Researcher: The target is a heavy metal transporter from Actinomycetaceae, possibly just one domain of it: MALDRTVELYVDGMTCSHCVASVTEELKEVEGVSNVEVILKANKTSLITVHTQTGVDDDALKDAISEAGYTLTEIKRDF

The starting nanobody, numbered sequentially rather than by an antibody scheme, is: QVQLQESGGGLVQPGGSLRLSCAASGTDLYHNNVGWYRQAPGKERELVASIYKNDGIAYAESVEGRFTISRDNVKNTLYLQMNSLKPEDTAMYYCRDDDYESWGQGTQVTVSS

Structure prediction before any mutation:
Amino acid sequence: MALDRTVELYVDGMTCSHCVASVTEELKEVEGVSNVEVILKANKTSLITVHTQTGVDDDALKDAISEAGYTLTEIKRDF
Amino acid sequence: QVQLQESGGGLVQPGGSLRLSCAASGTDLYHNNVGWYRQAPGKERELVASIYKNDGIAYAESVEGRFTISRDNVKNTLYLQMNSLKPEDTAMYYCRDDDYESWGQGTQVTVSS
């Protein structure tokens, strides 16, 4: 059974599906990311759940969000 | 030529479930950004759920925890499982392939007692 760990990212500035496509593309390029799920809360703080089997670096996640043009406000993880 | 055909809509009571299907031809849904949108009378078409070519998934806040998007690359079909339906989910539901900017004809979902 593959290990499925999650990291929750709280992200401001996302408003539409196009925004989510950009964010998911940048996040999937980060080493260790196996999948990305987004709850889009337009004009609010959206929740992004990053799935990983091997772990991901917080700074890499922050850089990916910034590259997509949005602001990471909080990271929550249980590992 | 890309063609998208929605099905699975209908009349259902609050709390009920429906599964929408979108059969595609002329495109490979697995390699494209695809999604479900809906439009209620007098409102703008809005995103419900998307699945991206990188397998990322997005949901609108209003359907979180109730709807599940998926696709079957063997059948080249996009699905939307809708549980715990509410009257405010009443709308015409459309399948869209973002890469070809193509829409299906829509399937009506009506949630009413």

Modeller: Every structure and binding outcome here is computed rather than measured.

Researcher: Binder N54, in CDR2, hydrogen-bonds to target T24 and, through its backbone, to K28, which it also rests against. What does N54D do?

Modeller: The predicted effect is negative, and the variant has no reliable placement on the target. A carboxylate might seem to suit the lysine, but this spot may need the neutral amide, which can donate hydrogen bonds as well as accept them.

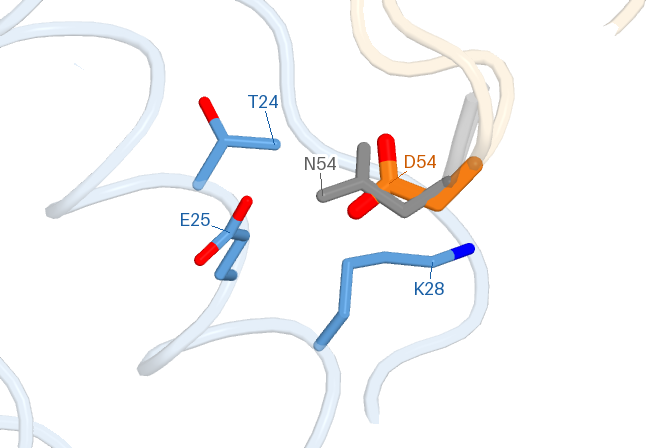
N54D beside target T24, E25 and K28, with the old side chain gray, the new one orange and target residues blue. These views use one predicted model apiece and draw its polar contacts as dashes; the text counts only contacts that most of the models share.

Researcher: Also in CDR2, A58 touches target V20, while Y59 pairs its backbone with target V38 and L40 and lies against I39. What about A58V/Y59F?

Modeller: It comes out far behind in the prediction, with no dependable binding arrangement. Neither edit can be singled out.

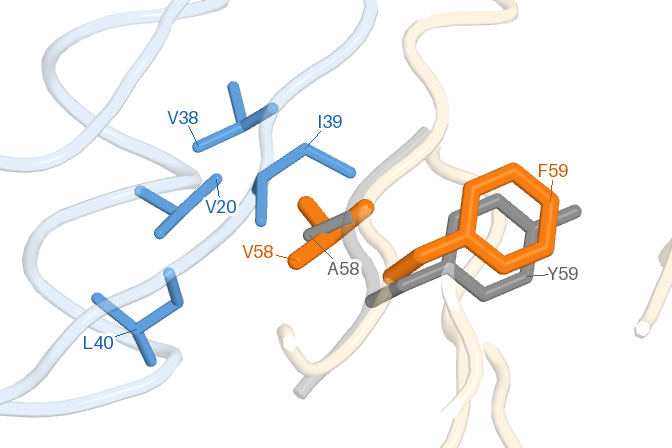
A58V/Y59F near target V20, V38, I39 and L40.

Researcher: Binder S50 hydrogen-bonds to S17 on the target's helix. How does S50L fare?

Modeller: Predicted affinity is much lower, and the complex is uncertain. Leucine cannot make that bond and is probably too bulky for the space.

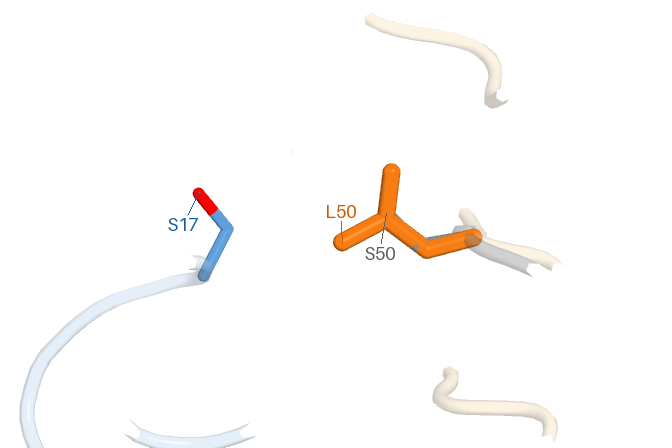
S50L next to target S17.

Researcher: D28A/A58V changes a CDR1 residue with no steady target contact, along with the alanine facing target V20.

Modeller: The predicted effect is strongly negative, again without a trustworthy placement. Both variants containing A58V cast suspicion on it in this background, but neither isolates it.

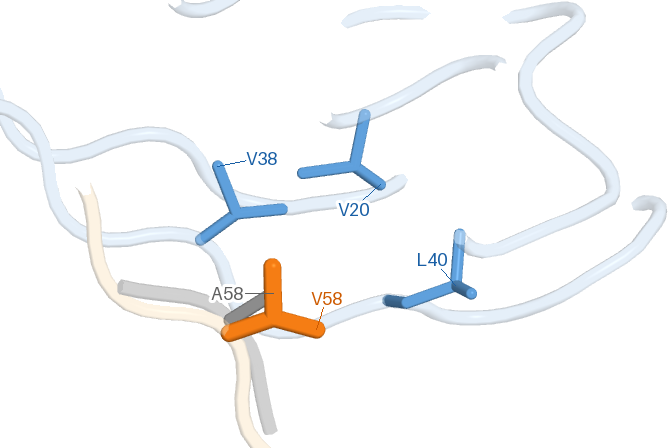
A58V among target V20, V38 and L40.

Researcher: Binder I57 makes backbone hydrogen bonds with V36 and V38 on a target strand. What happens with I57R?

Modeller: It comes out ahead in the prediction and becomes the baseline. The backbone pairing persists, while binder D55 loses its backbone bond to target N35. The contacts don't explain the gain, though a positive charge near target E37 could help.

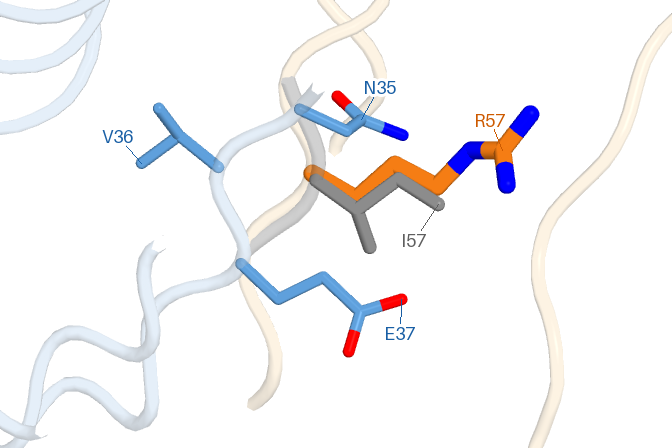
I57R alongside target N35, V36 and E37.

Researcher: Binder Y52 hydrogen-bonds to the side chain and backbone of target S17 and covers V20 and A21. And Y52Q?

Modeller: Predicted affinity is lower. Glutamine reaches target V20, A21 and T24, but the bonds from binder 52 and S50 to target S17 disappear. Binder Y37 bonds to that serine instead, and A58 meets target V38. A flexible polar chain probably covers this largely nonpolar patch less well than a ring.

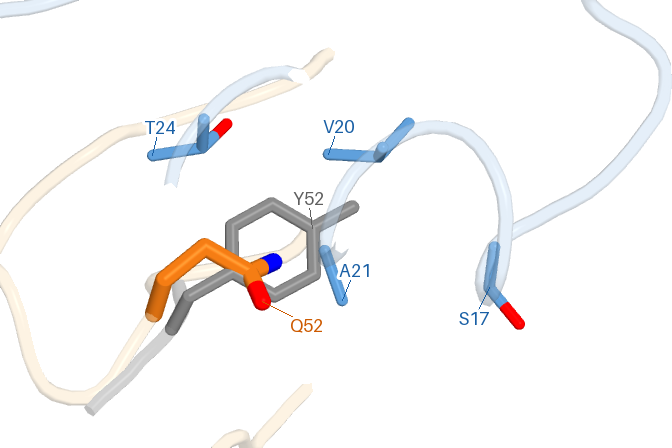
Y52Q facing target S17, V20, A21 and T24.

Researcher: D98, in CDR3, only grazes target S17. What does D98L give?

Modeller: The predicted effect is negative. Leucine merely brushes target H18, and although binder A58 gains contact with target V38, S50 and Y52 each lose a bond to target S17. The aspartate may support that polar cluster indirectly.

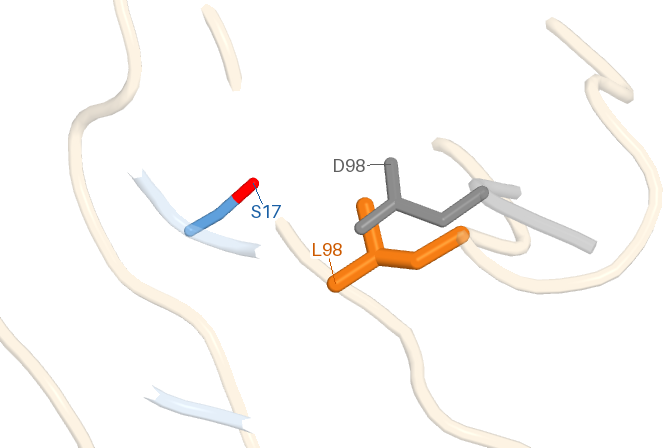
D98L near target S17.

Researcher: Y52F/Y59F removes two hydroxyls, from the ring bonded to target S17 and the ring against target I39.

Modeller: Predicted affinity is higher, so both edits join I57R in the baseline. F52 gives up the bonds to target S17 and lies across V20, A21 and T24, while F59 keeps the tyrosine's contacts. Given Y52Q, the ring at 52 seems to matter more than its hydrogen bonds, though the gain belongs to the pair.

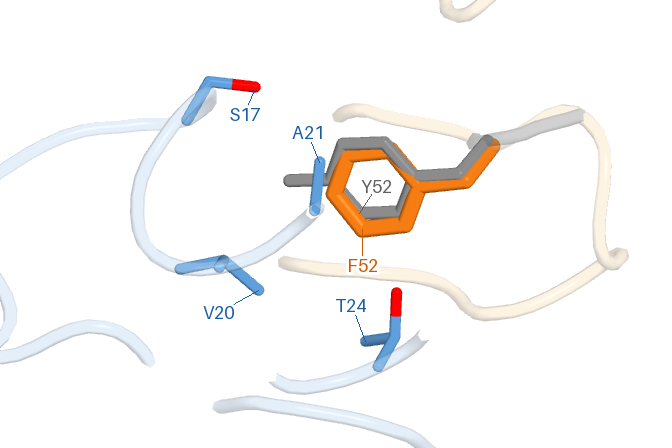
Y52F over target S17, V20, A21 and T24.

Researcher: G56, in CDR2, sits in light contact with target N35 and V36. How about G56W?

Modeller: It falls far behind in the prediction, with no clear way to dock. There may be no room for a large side chain, or the turn may need backbone angles that favor glycine.

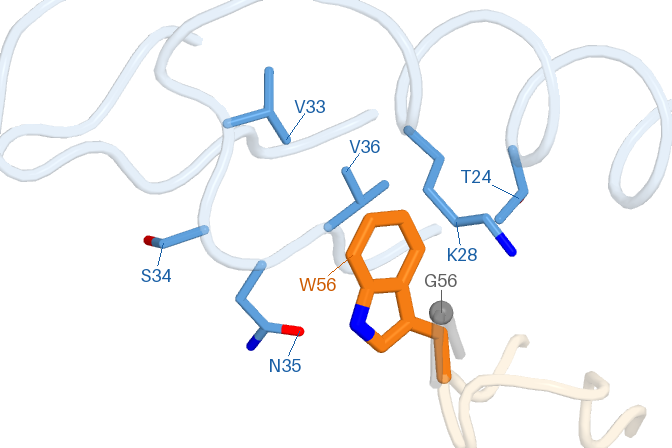
G56W amid target T24, K28, V33, S34, N35 and V36.

Researcher: F59A/D98R replaces the ring against target I39 and the aspartate just within reach of target S17.

Modeller: Predicted affinity is much lower, and the placement is unreliable. The lost ring, the reversed charge or both could be responsible.

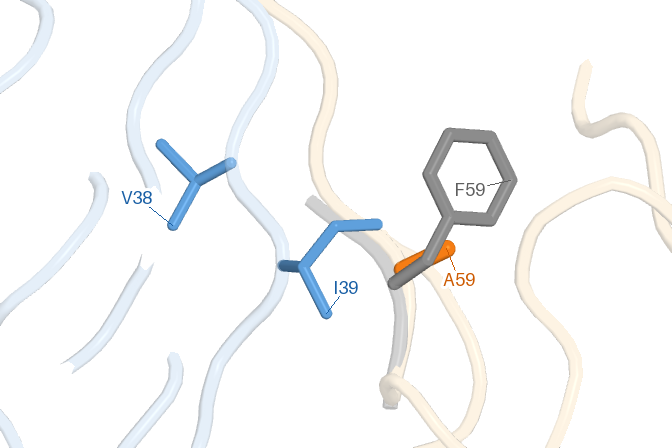
F59A laid onto the baseline's pose, with target V38 and I39.

Researcher: In this baseline, D55 in CDR2 again has a backbone bond to target N35, and F59 pairs with the target strand and touches I39. What of D55N/F59L?

Modeller: The pair comes out behind in the prediction. N55 only skims target N35, while L59 keeps the backbone bonds and the I39 contact. Losing the charge at 55 or the ring at 59 might each contribute.

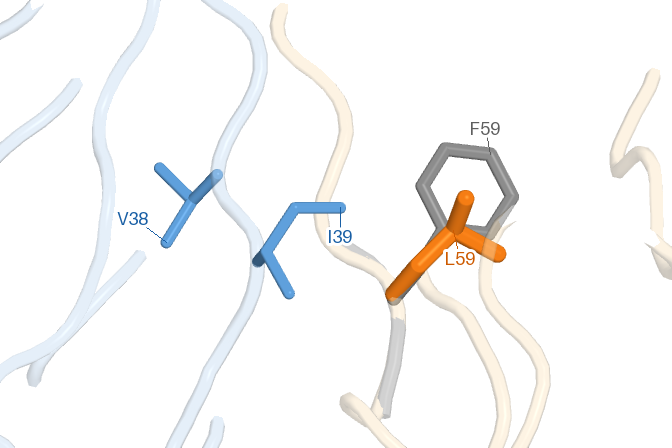
F59L beside target V38 and I39.

Researcher: And D55T, at that same contact with target N35?

Modeller: The predicted effect is strongly negative. Threonine makes only glancing contact with target K28, S34 and N35. Binder Y37 replaces S50 as the partner of target S17, and A58 reaches target V38, suggesting a shifted fit. A neutral residue branched close to the backbone may suit this turn poorly.

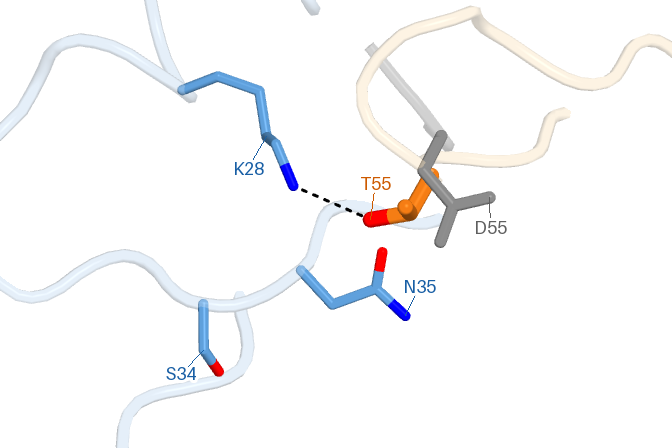
D55T near target K28, S34 and N35.

Researcher: What does F59A do alone, taking the ring away from target I39?

Modeller: Predicted affinity is lower. The backbone bonds to target V38 and L40 survive, but the I39 contact goes, so that nonpolar cover probably matters. The drop is smaller than with F59A/D98R, suggesting that the arginine adds its own cost.

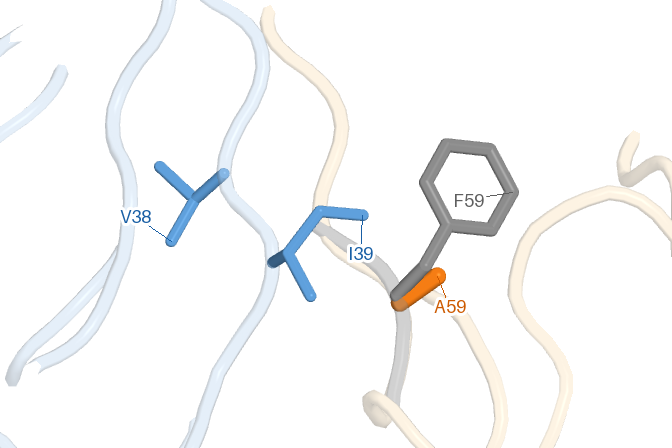
F59A next to target V38 and I39.

Researcher: A58M/D98N alters the alanine touching target V20 and the aspartate at the fringe of target S17.

Modeller: The prediction is essentially unchanged, so the baseline stays. M58 reaches target S17, V20 and L40, while N98 has no steady contact. Binder R57 meets target E37, and binder E64 forms a salt bridge with target K41. However, binder L47 and S50 lose target S17, and F52 loses target T24. The gains and losses may cancel.

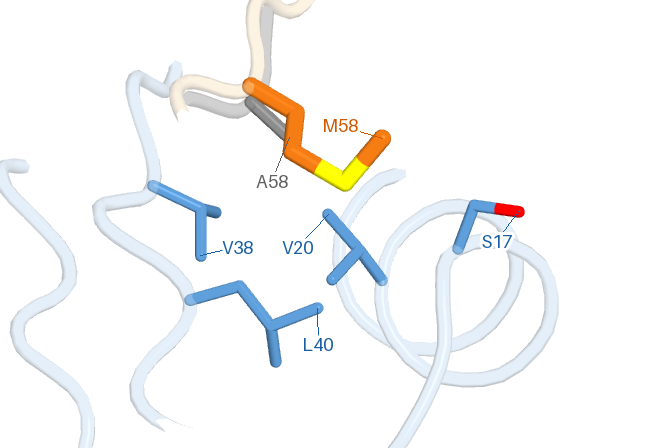
A58M among target S17, V20, V38 and L40.

Researcher: What about A58V by itself, opposite target V20?

Modeller: It comes out ahead in the prediction and enters the baseline. Valine touches both target V20 and V38, plausibly filling a small nonpolar gap between helix and strand. The earlier variants containing it had different neighbors and a second edit, so its benefit may depend on context. The contacts don't show how.

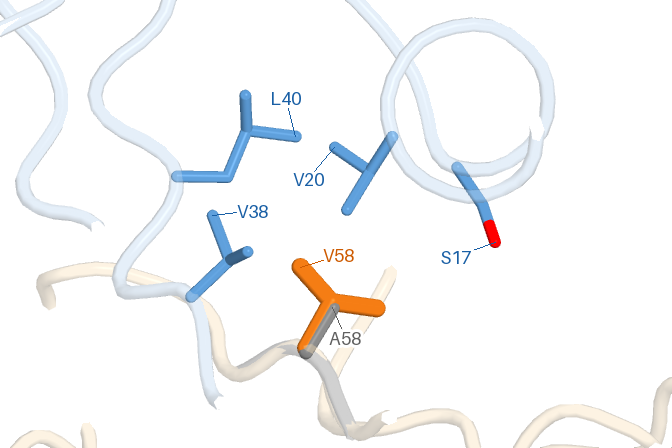
A58V with target S17, V20, V38 and L40.

Researcher: Binder D55 now bonds to target N35 through both backbone and side chain. What does D55E do?

Modeller: Predicted affinity is about the same, and the baseline keeps aspartate. Glutamate has only faint contact with target N35, so the negative charge may count for more than those bonds.

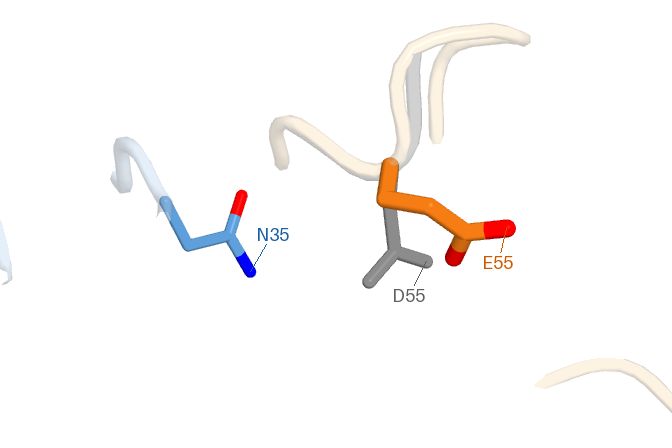
D55E beside target N35.

Researcher: G56Y changes the glycine lying close to target N35 and V36.

Modeller: The predicted effect is strongly negative, with no credible docking arrangement. As with tryptophan, crowding or backbone strain is the likely cause.

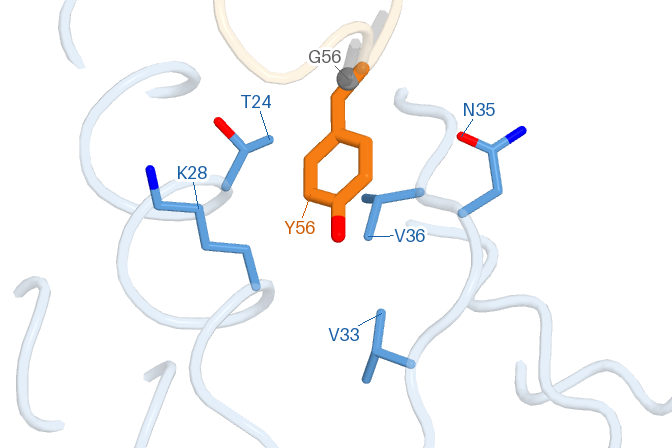
G56Y amid target T24, K28, V33, N35 and V36.

Researcher: With V58 in place and D55 doubly bonded to target N35, how does D55T fare?

Modeller: It lands far behind in the prediction here too. Threonine keeps a bond to target N35, but binder N54 loses its bond to target T24. Reaching the asparagine is apparently not enough, and the lost charge or added branching may unsettle the turn.

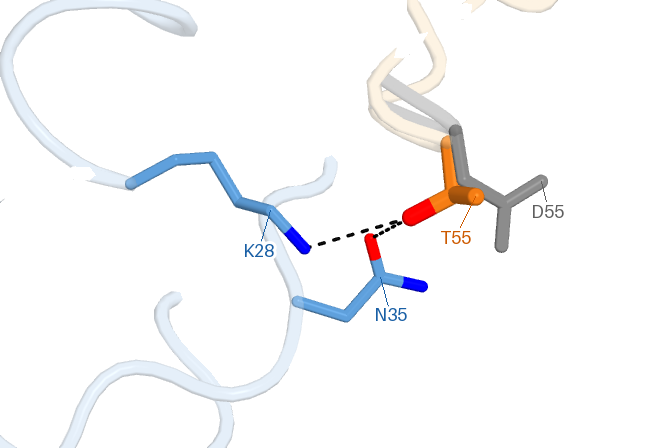
D55T with target K28 and N35.

Researcher: Which design is best overall?

Modeller: The one carrying Y52F/I57R/A58V/Y59F. Its predicted affinity is much higher than the starting design's, and its interface is modelled with confidence: QVQLQESGGGLVQPGGSLRLSCAASGTDLYHNNVGWYRQAPGKERELVASIFKNDGRVFAESVEGRFTISRDNVKNTLYLQMNSLKPEDTAMYYCRDDDYESWGQGTQVTVSS

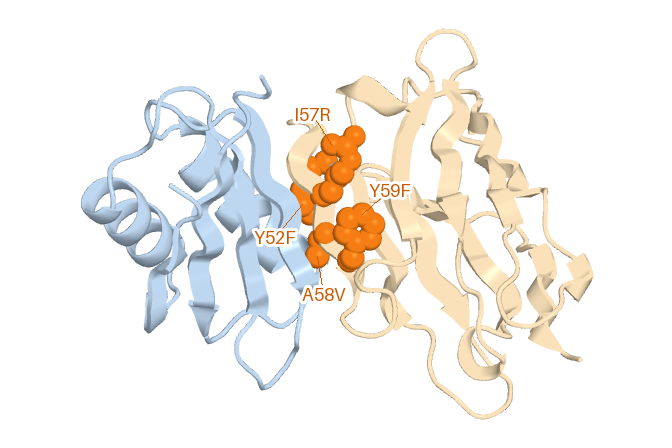
The final complex, with the target pale blue, the binder pale orange and side chains that differ from the start shown as orange spheres.

Researcher: What does this target want from a binder?

Modeller: The predictions favor a CDR2 that pairs with the target's exposed strand and covers the neighboring helix. Binder 57 and 59 make backbone bonds to target V36, V38 and L40. Framework E61 extends that pairing and forms a salt bridge with target K44, while framework L47 and E64 touch target S17 and I39 respectively, though those three binder positions are untested.

The favored side chains are arginine at 57, an aromatic ring at 52 over target V20, A21 and T24, and another at 59 against target I39. With those in place, valine suits 58, between target V20 and V38. The predictions also favor a small polar serine at 50 for target S17, asparagine at 54 for target T24 and K28, an acidic residue at 55 and glycine at 56.

They argue against bulk at 50 or 56, aspartate at 54, threonine at 55, giving up either ring, and leucine or probably arginine in place of binder D98.